# Editing a nanobody against a bacterial DUF134 protein

The target is a DUF134 domain-containing protein from bacteria.

Target sequence: MTKLQQIPLFQDELEAMRLCDGEELTQDDAGKNMGVSRGTVQRLLAVGRKKMVRALTEGKALIIKNEQ

Starting nanobody, numbered sequentially along its chain: QVQLQESGGGLVQAGGSLRLSCAASEHTYIIFAAGWFRQAPGKEREFVAAIIWRGGDTYYADSVKGRFTISRDNAKRTQYLQMSSLKPEDTAVYYCAAIFLDRSGGDYEIKLYWGQGTQVTVSS

In silico complex, binder last:
Amino acid sequence: MTKLQQIPLFQDELEAMRLCDGEELTQDDAGKNMGVSRGTVQRLLAVGRKKMVRALTEGKALIIKNEQ
Amino acid sequence: QVQLQESGGGLVQAGGSLRLSCAASEHTYIIFAAGWFRQAPGKEREFVAAIIWRGGDTYYADSVKGRFTISRDNAKRTQYLQMSSLKPEDTAVYYCAAIFLDRSGGDYEIKLYWGQGTQVTVSS
């Protein structure tokens, strides 16, 4: 029996993508919005975008997760 | 509700070309990524191509590299799959897919949405 595996997307990863990829803010402006550094936004974007690619290439579901 | 509408399928001779289109019916959702899958009779669904909506980075299955090109038109909220040098083994139902951020109902929800499929048949 095969079940669809899920890819966890954390809320900070989603927020970085929403601001940068959806709202087209610069990473610097997204960082100000989120209260984190530009470097943190860059890392969150990289991780979140890889998860988008995995979901499409592997046909897996995405699920939003809160922090631990 | 988001709906994906495919078009452009049909019958084509081997070596020929075909262009598939897939449009999203709703404009209020953020599109993060889009792509195509295919399923031949008796086979599992397989990945064909994907595009990251912002920036336009593309990804392809090895079996279609150099023959298929995915693109998108942001203003029309439409993705395209240009298929060239078609082979009989490309015969399948092609499904478009997209990842949207949905905020209906007050909470963010991210989902992978699927079209209903369009038949592509490549005759020798």

All structures and outcomes here are computed predictions, and none comes from a measurement.

## 1. Positions 29, 107 and 110

Is editing the binder from Y to N at position 29, D to E at 107 and I to V at 110 enhancing, neutral or detrimental for predicted affinity?

Enhancing, so this candidate replaces the starting design as the reference, the best design so far. In CDR3, V110 keeps the contacts with target L9, L62 and I64 but exchanges target M52 for L14. Binder F32 loses target R18, while positions 29 and 107 have no lasting contact before or after. Valine seems to suit this hydrophobic patch, though no single edit can take the credit.

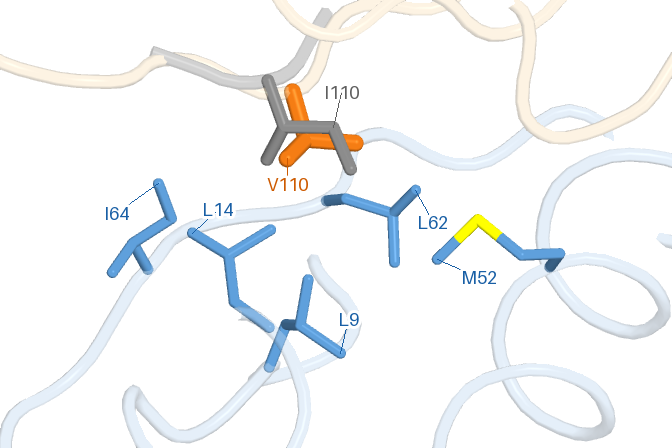
I to V at binder position 110, with the old side chain gray, the new one orange, and target L9, L14, M52, L62 and I64 blue. Each close-up shows one of several predicted models, with close polar atoms joined by dashes; a bond that most other predictions lack is treated as absent in the text.

## 2. Positions 52, 101 and 112

Do I to M at position 52, L to E at 101 and L to Y at 112 leave binding intact?

No, they greatly impair predicted binding, and the reference stays. Binder position 101 loses target L14 and R18, and binder V110 loses target L62. The new methionine trades target R49 for target M52, while Y112 hydrogen-bonds to the backbone of target A55. Replacing the packed leucine at 101 with a charged side chain is a plausible cause, as is repulsion from binder R103 approaching target R18.

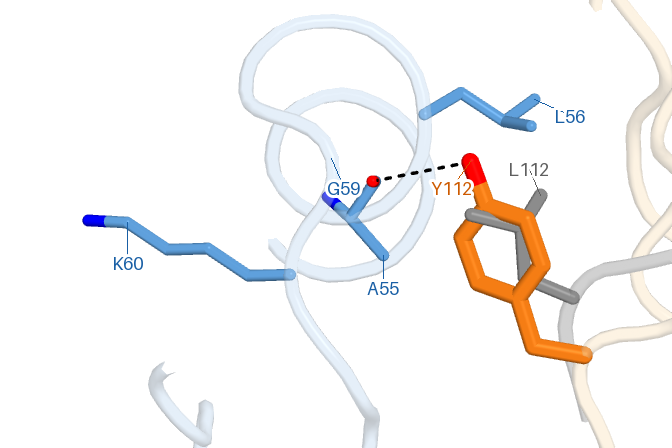
L to Y at binder position 112, with target A55, L56, G59 and K60.

## 3. Position 102

What does D to L at position 102 do to the interaction with the target?

It tightens the predicted interaction, and L102 joins the reference. Neither side chain at this CDR3 position touches the target consistently. Elsewhere, binder F32 regains target R18, and binder R54 loses a salt bridge to target E24. An effect on loop shape is possible, but direct contacts do not explain the gain.

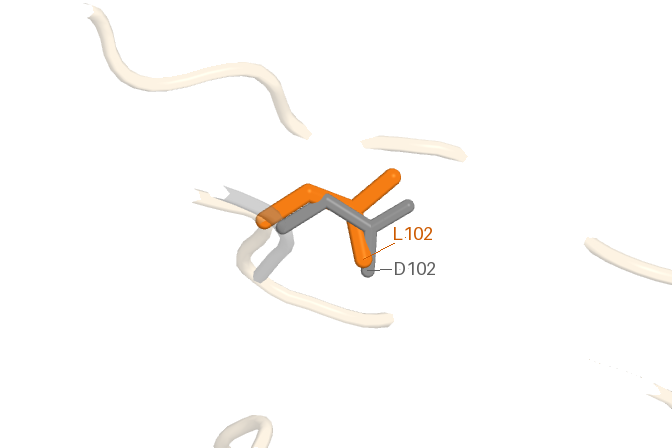
D to L at binder position 102, with no target residue near enough to draw.

## 4. Positions 35, 54 and 112

Are G to Y at position 35, R to N at 54 and L to T at 112 together enhancing, neutral or detrimental?

Strongly detrimental to predicted affinity, so the candidate is dropped. Y35 and N54 hydrogen-bond to the target backbone at M52 and C20, respectively, and Y35 and T112 both meet target L56. However, binder F32, A50 and I52 lose target D21, L56 and V53, respectively. A large ring replacing glycine may crowd the interface more than new hydrogen bonds can repay.

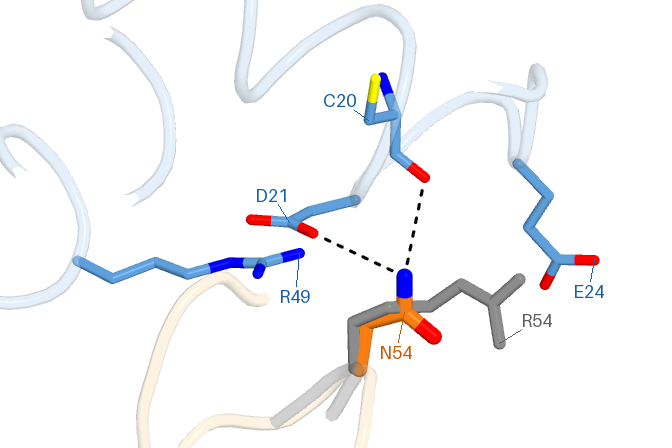
R to N at binder position 54, with target C20, D21, E24 and R49.

## 5. Position 32

Does F to L at position 32 leave binding intact?

No, predicted binding is far weaker, and F32 stays. This CDR1 ring spans target L14, M17, R18, D21 and M52, all in helices, whereas leucine reaches only M52. Binder Y108 also loses target L14 and its hydrogen bond to target R18. Hydrophobicity alone appears insufficient here, and the breadth of the ring probably matters.

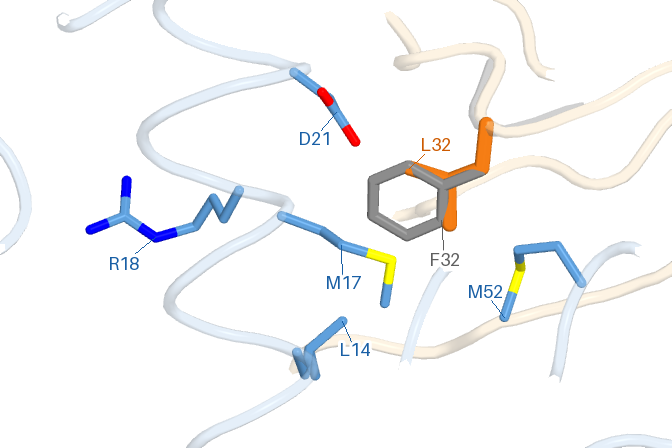
F to L at binder position 32, with target L14, M17, R18, D21 and M52.

## 6. Positions 30, 108 and 112

What do I to S at position 30, Y to P at 108 and L to T at 112 do to the interaction?

They loosen it in the prediction, leaving the reference unchanged. P108 rests against target Q11 and L14 but lacks tyrosine's packing and hydrogen bond with target R18. S30 only grazes target G22, and T112 has no regular partner. The whole binder shifts, and its F32 loses target L14 and R18. A new salt bridge from binder R103 to target E15 apparently cannot compensate.

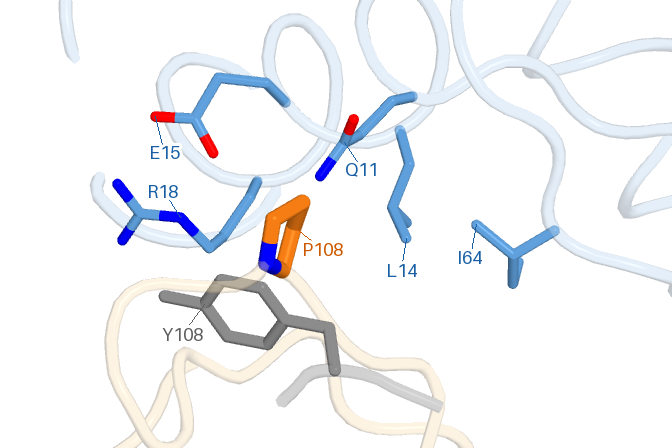
Y to P at binder position 108, with target Q11, L14, E15, R18 and I64.

## 7. Positions 50, 59 and 112

How would you classify A to S at position 50, Y to R at 59 and L to F at 112: enhancing, neutral or detrimental?

Highly detrimental to computed affinity, and none is kept. S50 still meets target L56, R59 reaches target V53 and T57, and F112 lies against target A55 and L56. The cost may lie elsewhere, since binder F32, Y108 and V110 lose target D21, L14 and L9, respectively. The individual effects cannot be separated.

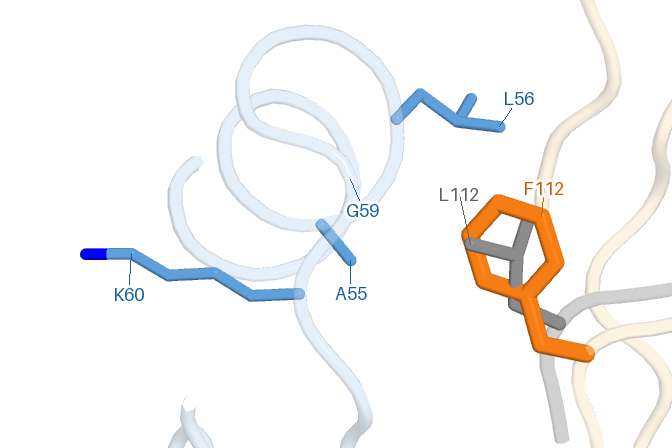
L to F at binder position 112, with target A55, L56, G59 and K60.

## 8. Positions 30, 32 and 52

Is binding preserved with I to Y at position 30, F to L at 32 and I to F at 52?

No, modelled binding suffers badly, and the reference stands. Y30 adds target E23 and binder F52 adds target M52, but L32 again touches only target M52, and binder Y108 loses target L14. The edit at 32 is very damaging alone in candidate 5, and rings added elsewhere do not rescue it.

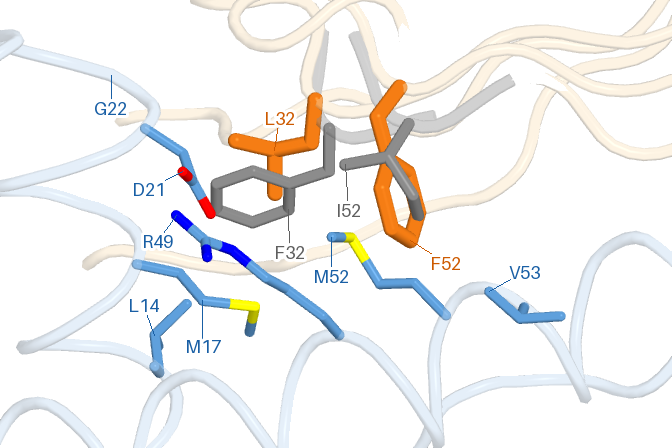
F to L at binder position 32 and I to F at 52, with target L14, M17, D21, R49, M52 and V53.

## 9. Positions 34, 59 and 110

What happens to the interaction with A to G at position 34, Y to V at 59 and V to A at 110?

It is predicted to loosen sharply, so these edits are discarded. All three shrink side chains. G34, like alanine, only skims target L56, but V59 now scarcely reaches target V53, and A110 withdraws from target L9, L14, L62 and I64. Underfilled hydrophobic surfaces are a likely cause, despite a restored salt bridge between binder R54 and target E24.

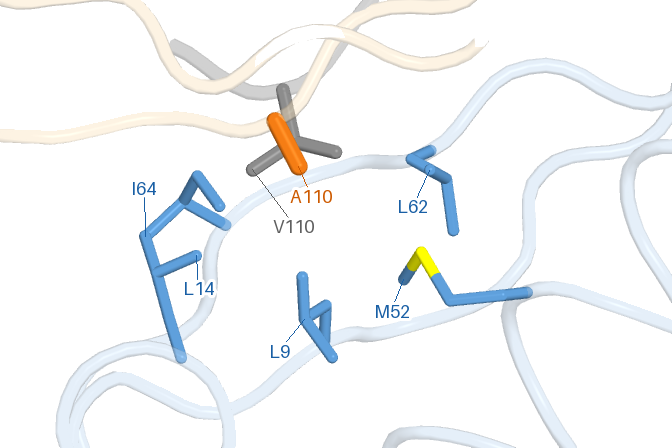
V to A at binder position 110, with target L9, L14, M52, L62 and I64.

## 10. Position 101

Is L to P at position 101 enhancing, neutral or detrimental?

Severely detrimental to predicted affinity, and L101 remains. Proline gives up the packing against target L14 and R18, while binder Y108 loses its L14 contact and R18 hydrogen bond. Proline may distort CDR3, but glutamate also loses the leucine's contacts in candidate 2, suggesting that this position needs a nonpolar side chain with enough reach.

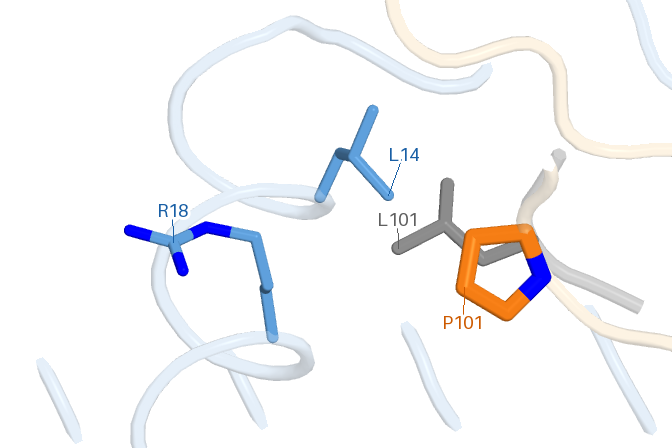
L to P at binder position 101, with target L14 and R18.

## 11. Position 54

Does R to K at position 54 leave binding intact?

Yes, predicted binding is essentially untouched, and the reference keeps arginine. In CDR2, lysine preserves the positive charge, rests against target D21 and forms a salt bridge with target E24. The two basic residues seem interchangeable beside this acidic patch.

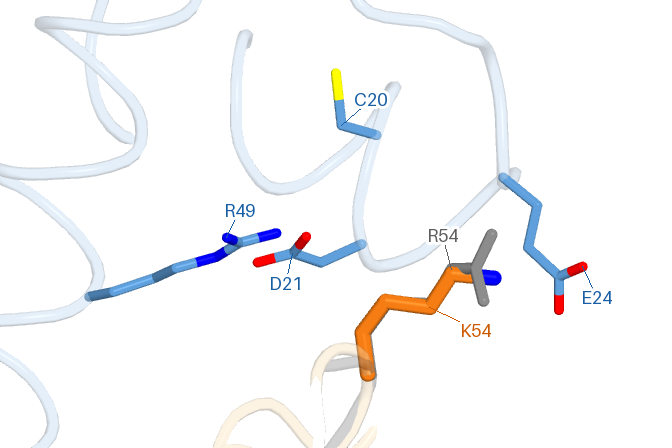
R to K at binder position 54, with target C20, D21, E24 and R49.

## 12. Position 109

What does E to A at position 109 do to the interaction?

Nothing notable: the predicted interaction holds, and the edit is not adopted. Both residues merely brush target I64. Binder Y108 loses its hydrogen bond to target R18, which suggests that losing this bond is not enough to explain the earlier large setbacks.

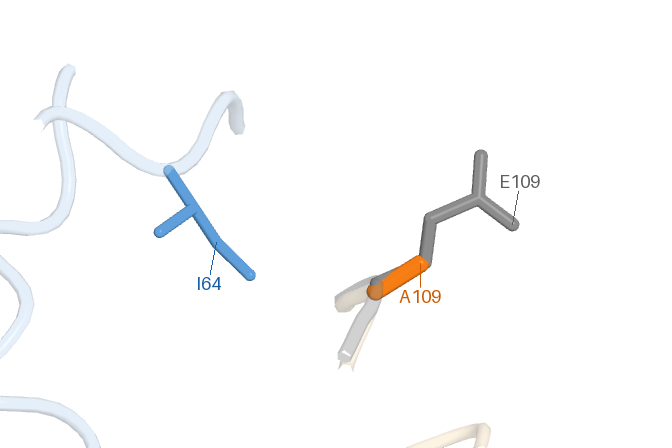
E to A at binder position 109, with target I64.

## 13. Position 59

Would you call Y to K at position 59 enhancing, neutral or detrimental?

Neutral for computed affinity, so Y59 stays. Tyrosine leans on target V53, whereas lysine meets target T57, one helical turn along. One contact may simply substitute for the other at this CDR2 position.

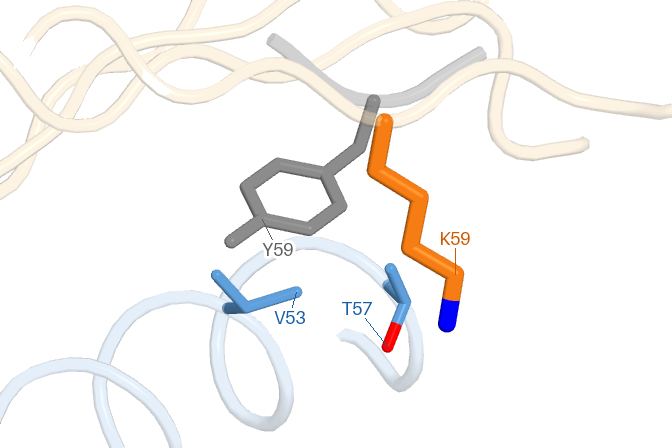
Y to K at binder position 59, with target V53 and T57.

## 14. Position 112

Does L to T at position 112, on its own, leave binding intact?

Yes, and it improves predicted binding, so T112 enters the reference. Leucine sits against target G59, while the smaller, polar threonine only brushes target L56. Binder F32 also loses target D21, so the contacts offer no clear reason for the gain. The same edit appears in candidates 4 and 6, showing how accompanying edits can hide a useful one.

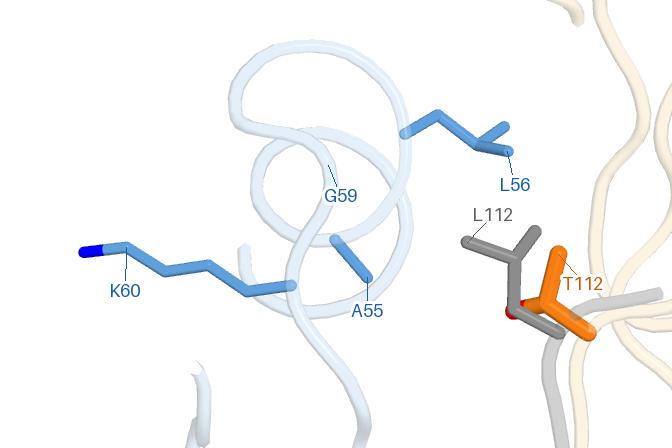
L to T at binder position 112, with target A55, L56, G59 and K60.

## 15. Positions 54, 55 and 103

How does the interaction respond to R to A at position 54, G to T at 55 and R to E at 103?

It is predicted to tighten, and all three edits carry forward. A54 keeps target D21 but loses E24, T55 gains target R49, and position 103 has no persistent contact either way. The added packing may help, as may reduced positive charge toward target R18 and R49, but neither effect is isolated.

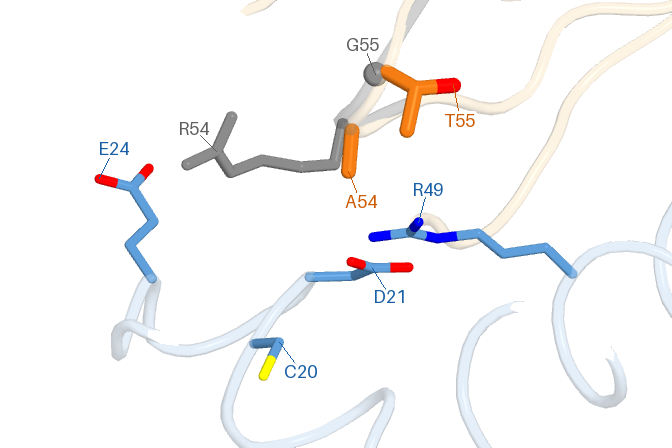
R to A at binder position 54 and G to T at 55, with target C20, D21, E24 and R49.

## 16. Position 54

Is the effect of A to Y at position 54 enhancing, neutral or detrimental?

Neutral in the prediction, and the reference retains A54. Tyrosine touches target E24 as well as D21, with no evident benefit. Together with the lysine result, this suggests a tolerant position where reaching E24 matters little.

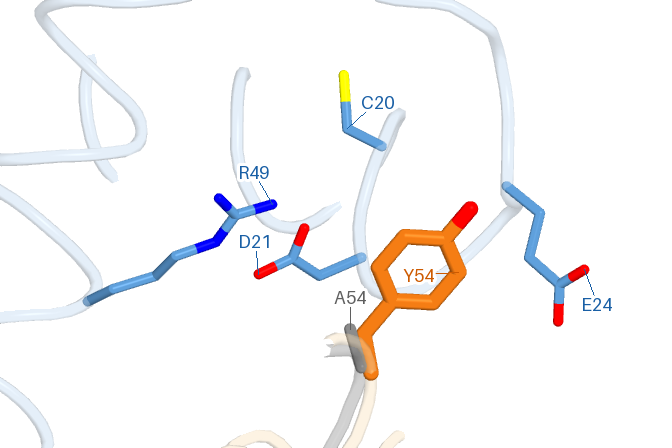
A to Y at binder position 54, with target C20, D21, E24 and R49.

## 17. Positions 32, 34 and 108

Does binding stay intact with F to I at position 32, A to D at 34 and Y to W at 108?

No, predicted binding falls steeply, and the reference is unchanged. I32 keeps target M52 but loses L14 and M17, much as leucine does. D34 puts a charge near hydrophobic target L56, and W108 covers target L14 and R18 without the hydrogen bond. Losing the ring at 32 is the likeliest cause, though the other edits may contribute.

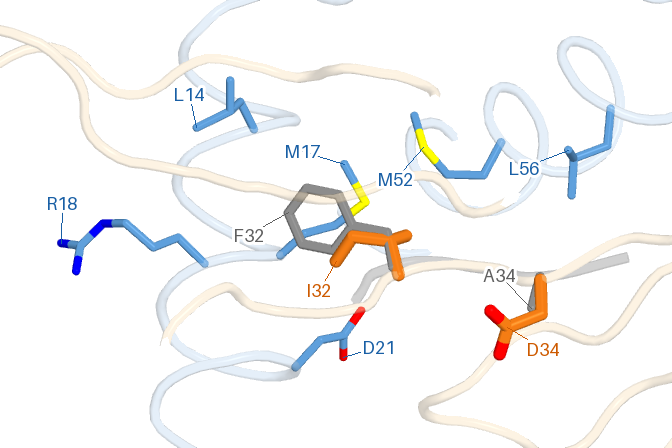
F to I at binder position 32 and A to D at 34, with target L14, M17, R18, D21, M52 and L56.

## 18. Position 35

What does G to E at position 35 do to the interaction?

It loosens the modelled interaction, so G35 stays. Glutamate presses against target L56, while binder F37 loses that residue and binder Y108 loses target L14. As with tyrosine in candidate 4, added bulk here seems to displace existing packing, and a charge is probably a poor partner for leucine.

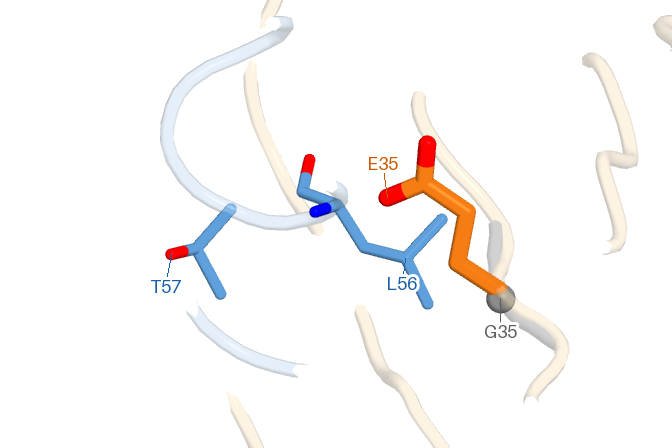
G to E at binder position 35, with target L56 and T57.

## The resulting design

Candidate 15 is the best overall, with much better predicted binding than the start and a confidently modelled interface. It accumulates the edits of candidates 1, 3, 14 and 15, giving binder N29, A54, T55, L102, E103, E107, V110 and T112.

Final sequence: QVQLQESGGGLVQAGGSLRLSCAASEHTNIIFAAGWFRQAPGKEREFVAAIIWATGDTYYADSVKGRFTISRDNAKRTQYLQMSSLKPEDTAVYYCAAIFLLESGGEYEVKTYWGQGTQVTVSS

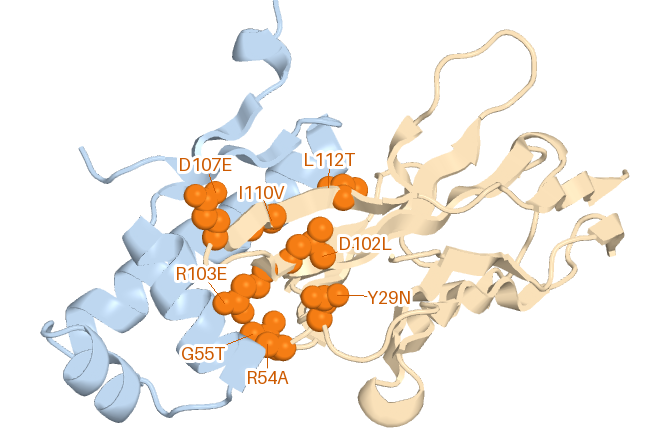
The whole final complex, with the target pale blue, the binder pale orange and side chains that differ from the start as orange spheres.

## What this target wants from a binder

The predictions favor a largely hydrophobic interface. Single edits give the firmest support to the binder's aromatic F32, against target L14, M17 and M52, and its nonpolar L101, against target L14 and R18. Combined edits also point to tyrosine at 108 beside that same pair, and to a branched hydrophobic residue such as valine at 110 against target L9, L62 and I64. Binder I52 packs against target R49 and V53. Binder I99 and framework F37 cover target L56, although neither is tested by an edit.

Around this core, the predictions favor leucine at binder position 102, threonine at 112 and possibly threonine at 55, while 54, 59 and 109 tolerate some variety. They disfavor aliphatic replacements at 32, proline or glutamate at 101, bulk or charge at 35, and probably alanine at 110. Added hydrogen bonds and salt bridges do not rescue predicted binding in the candidates that give up core packing.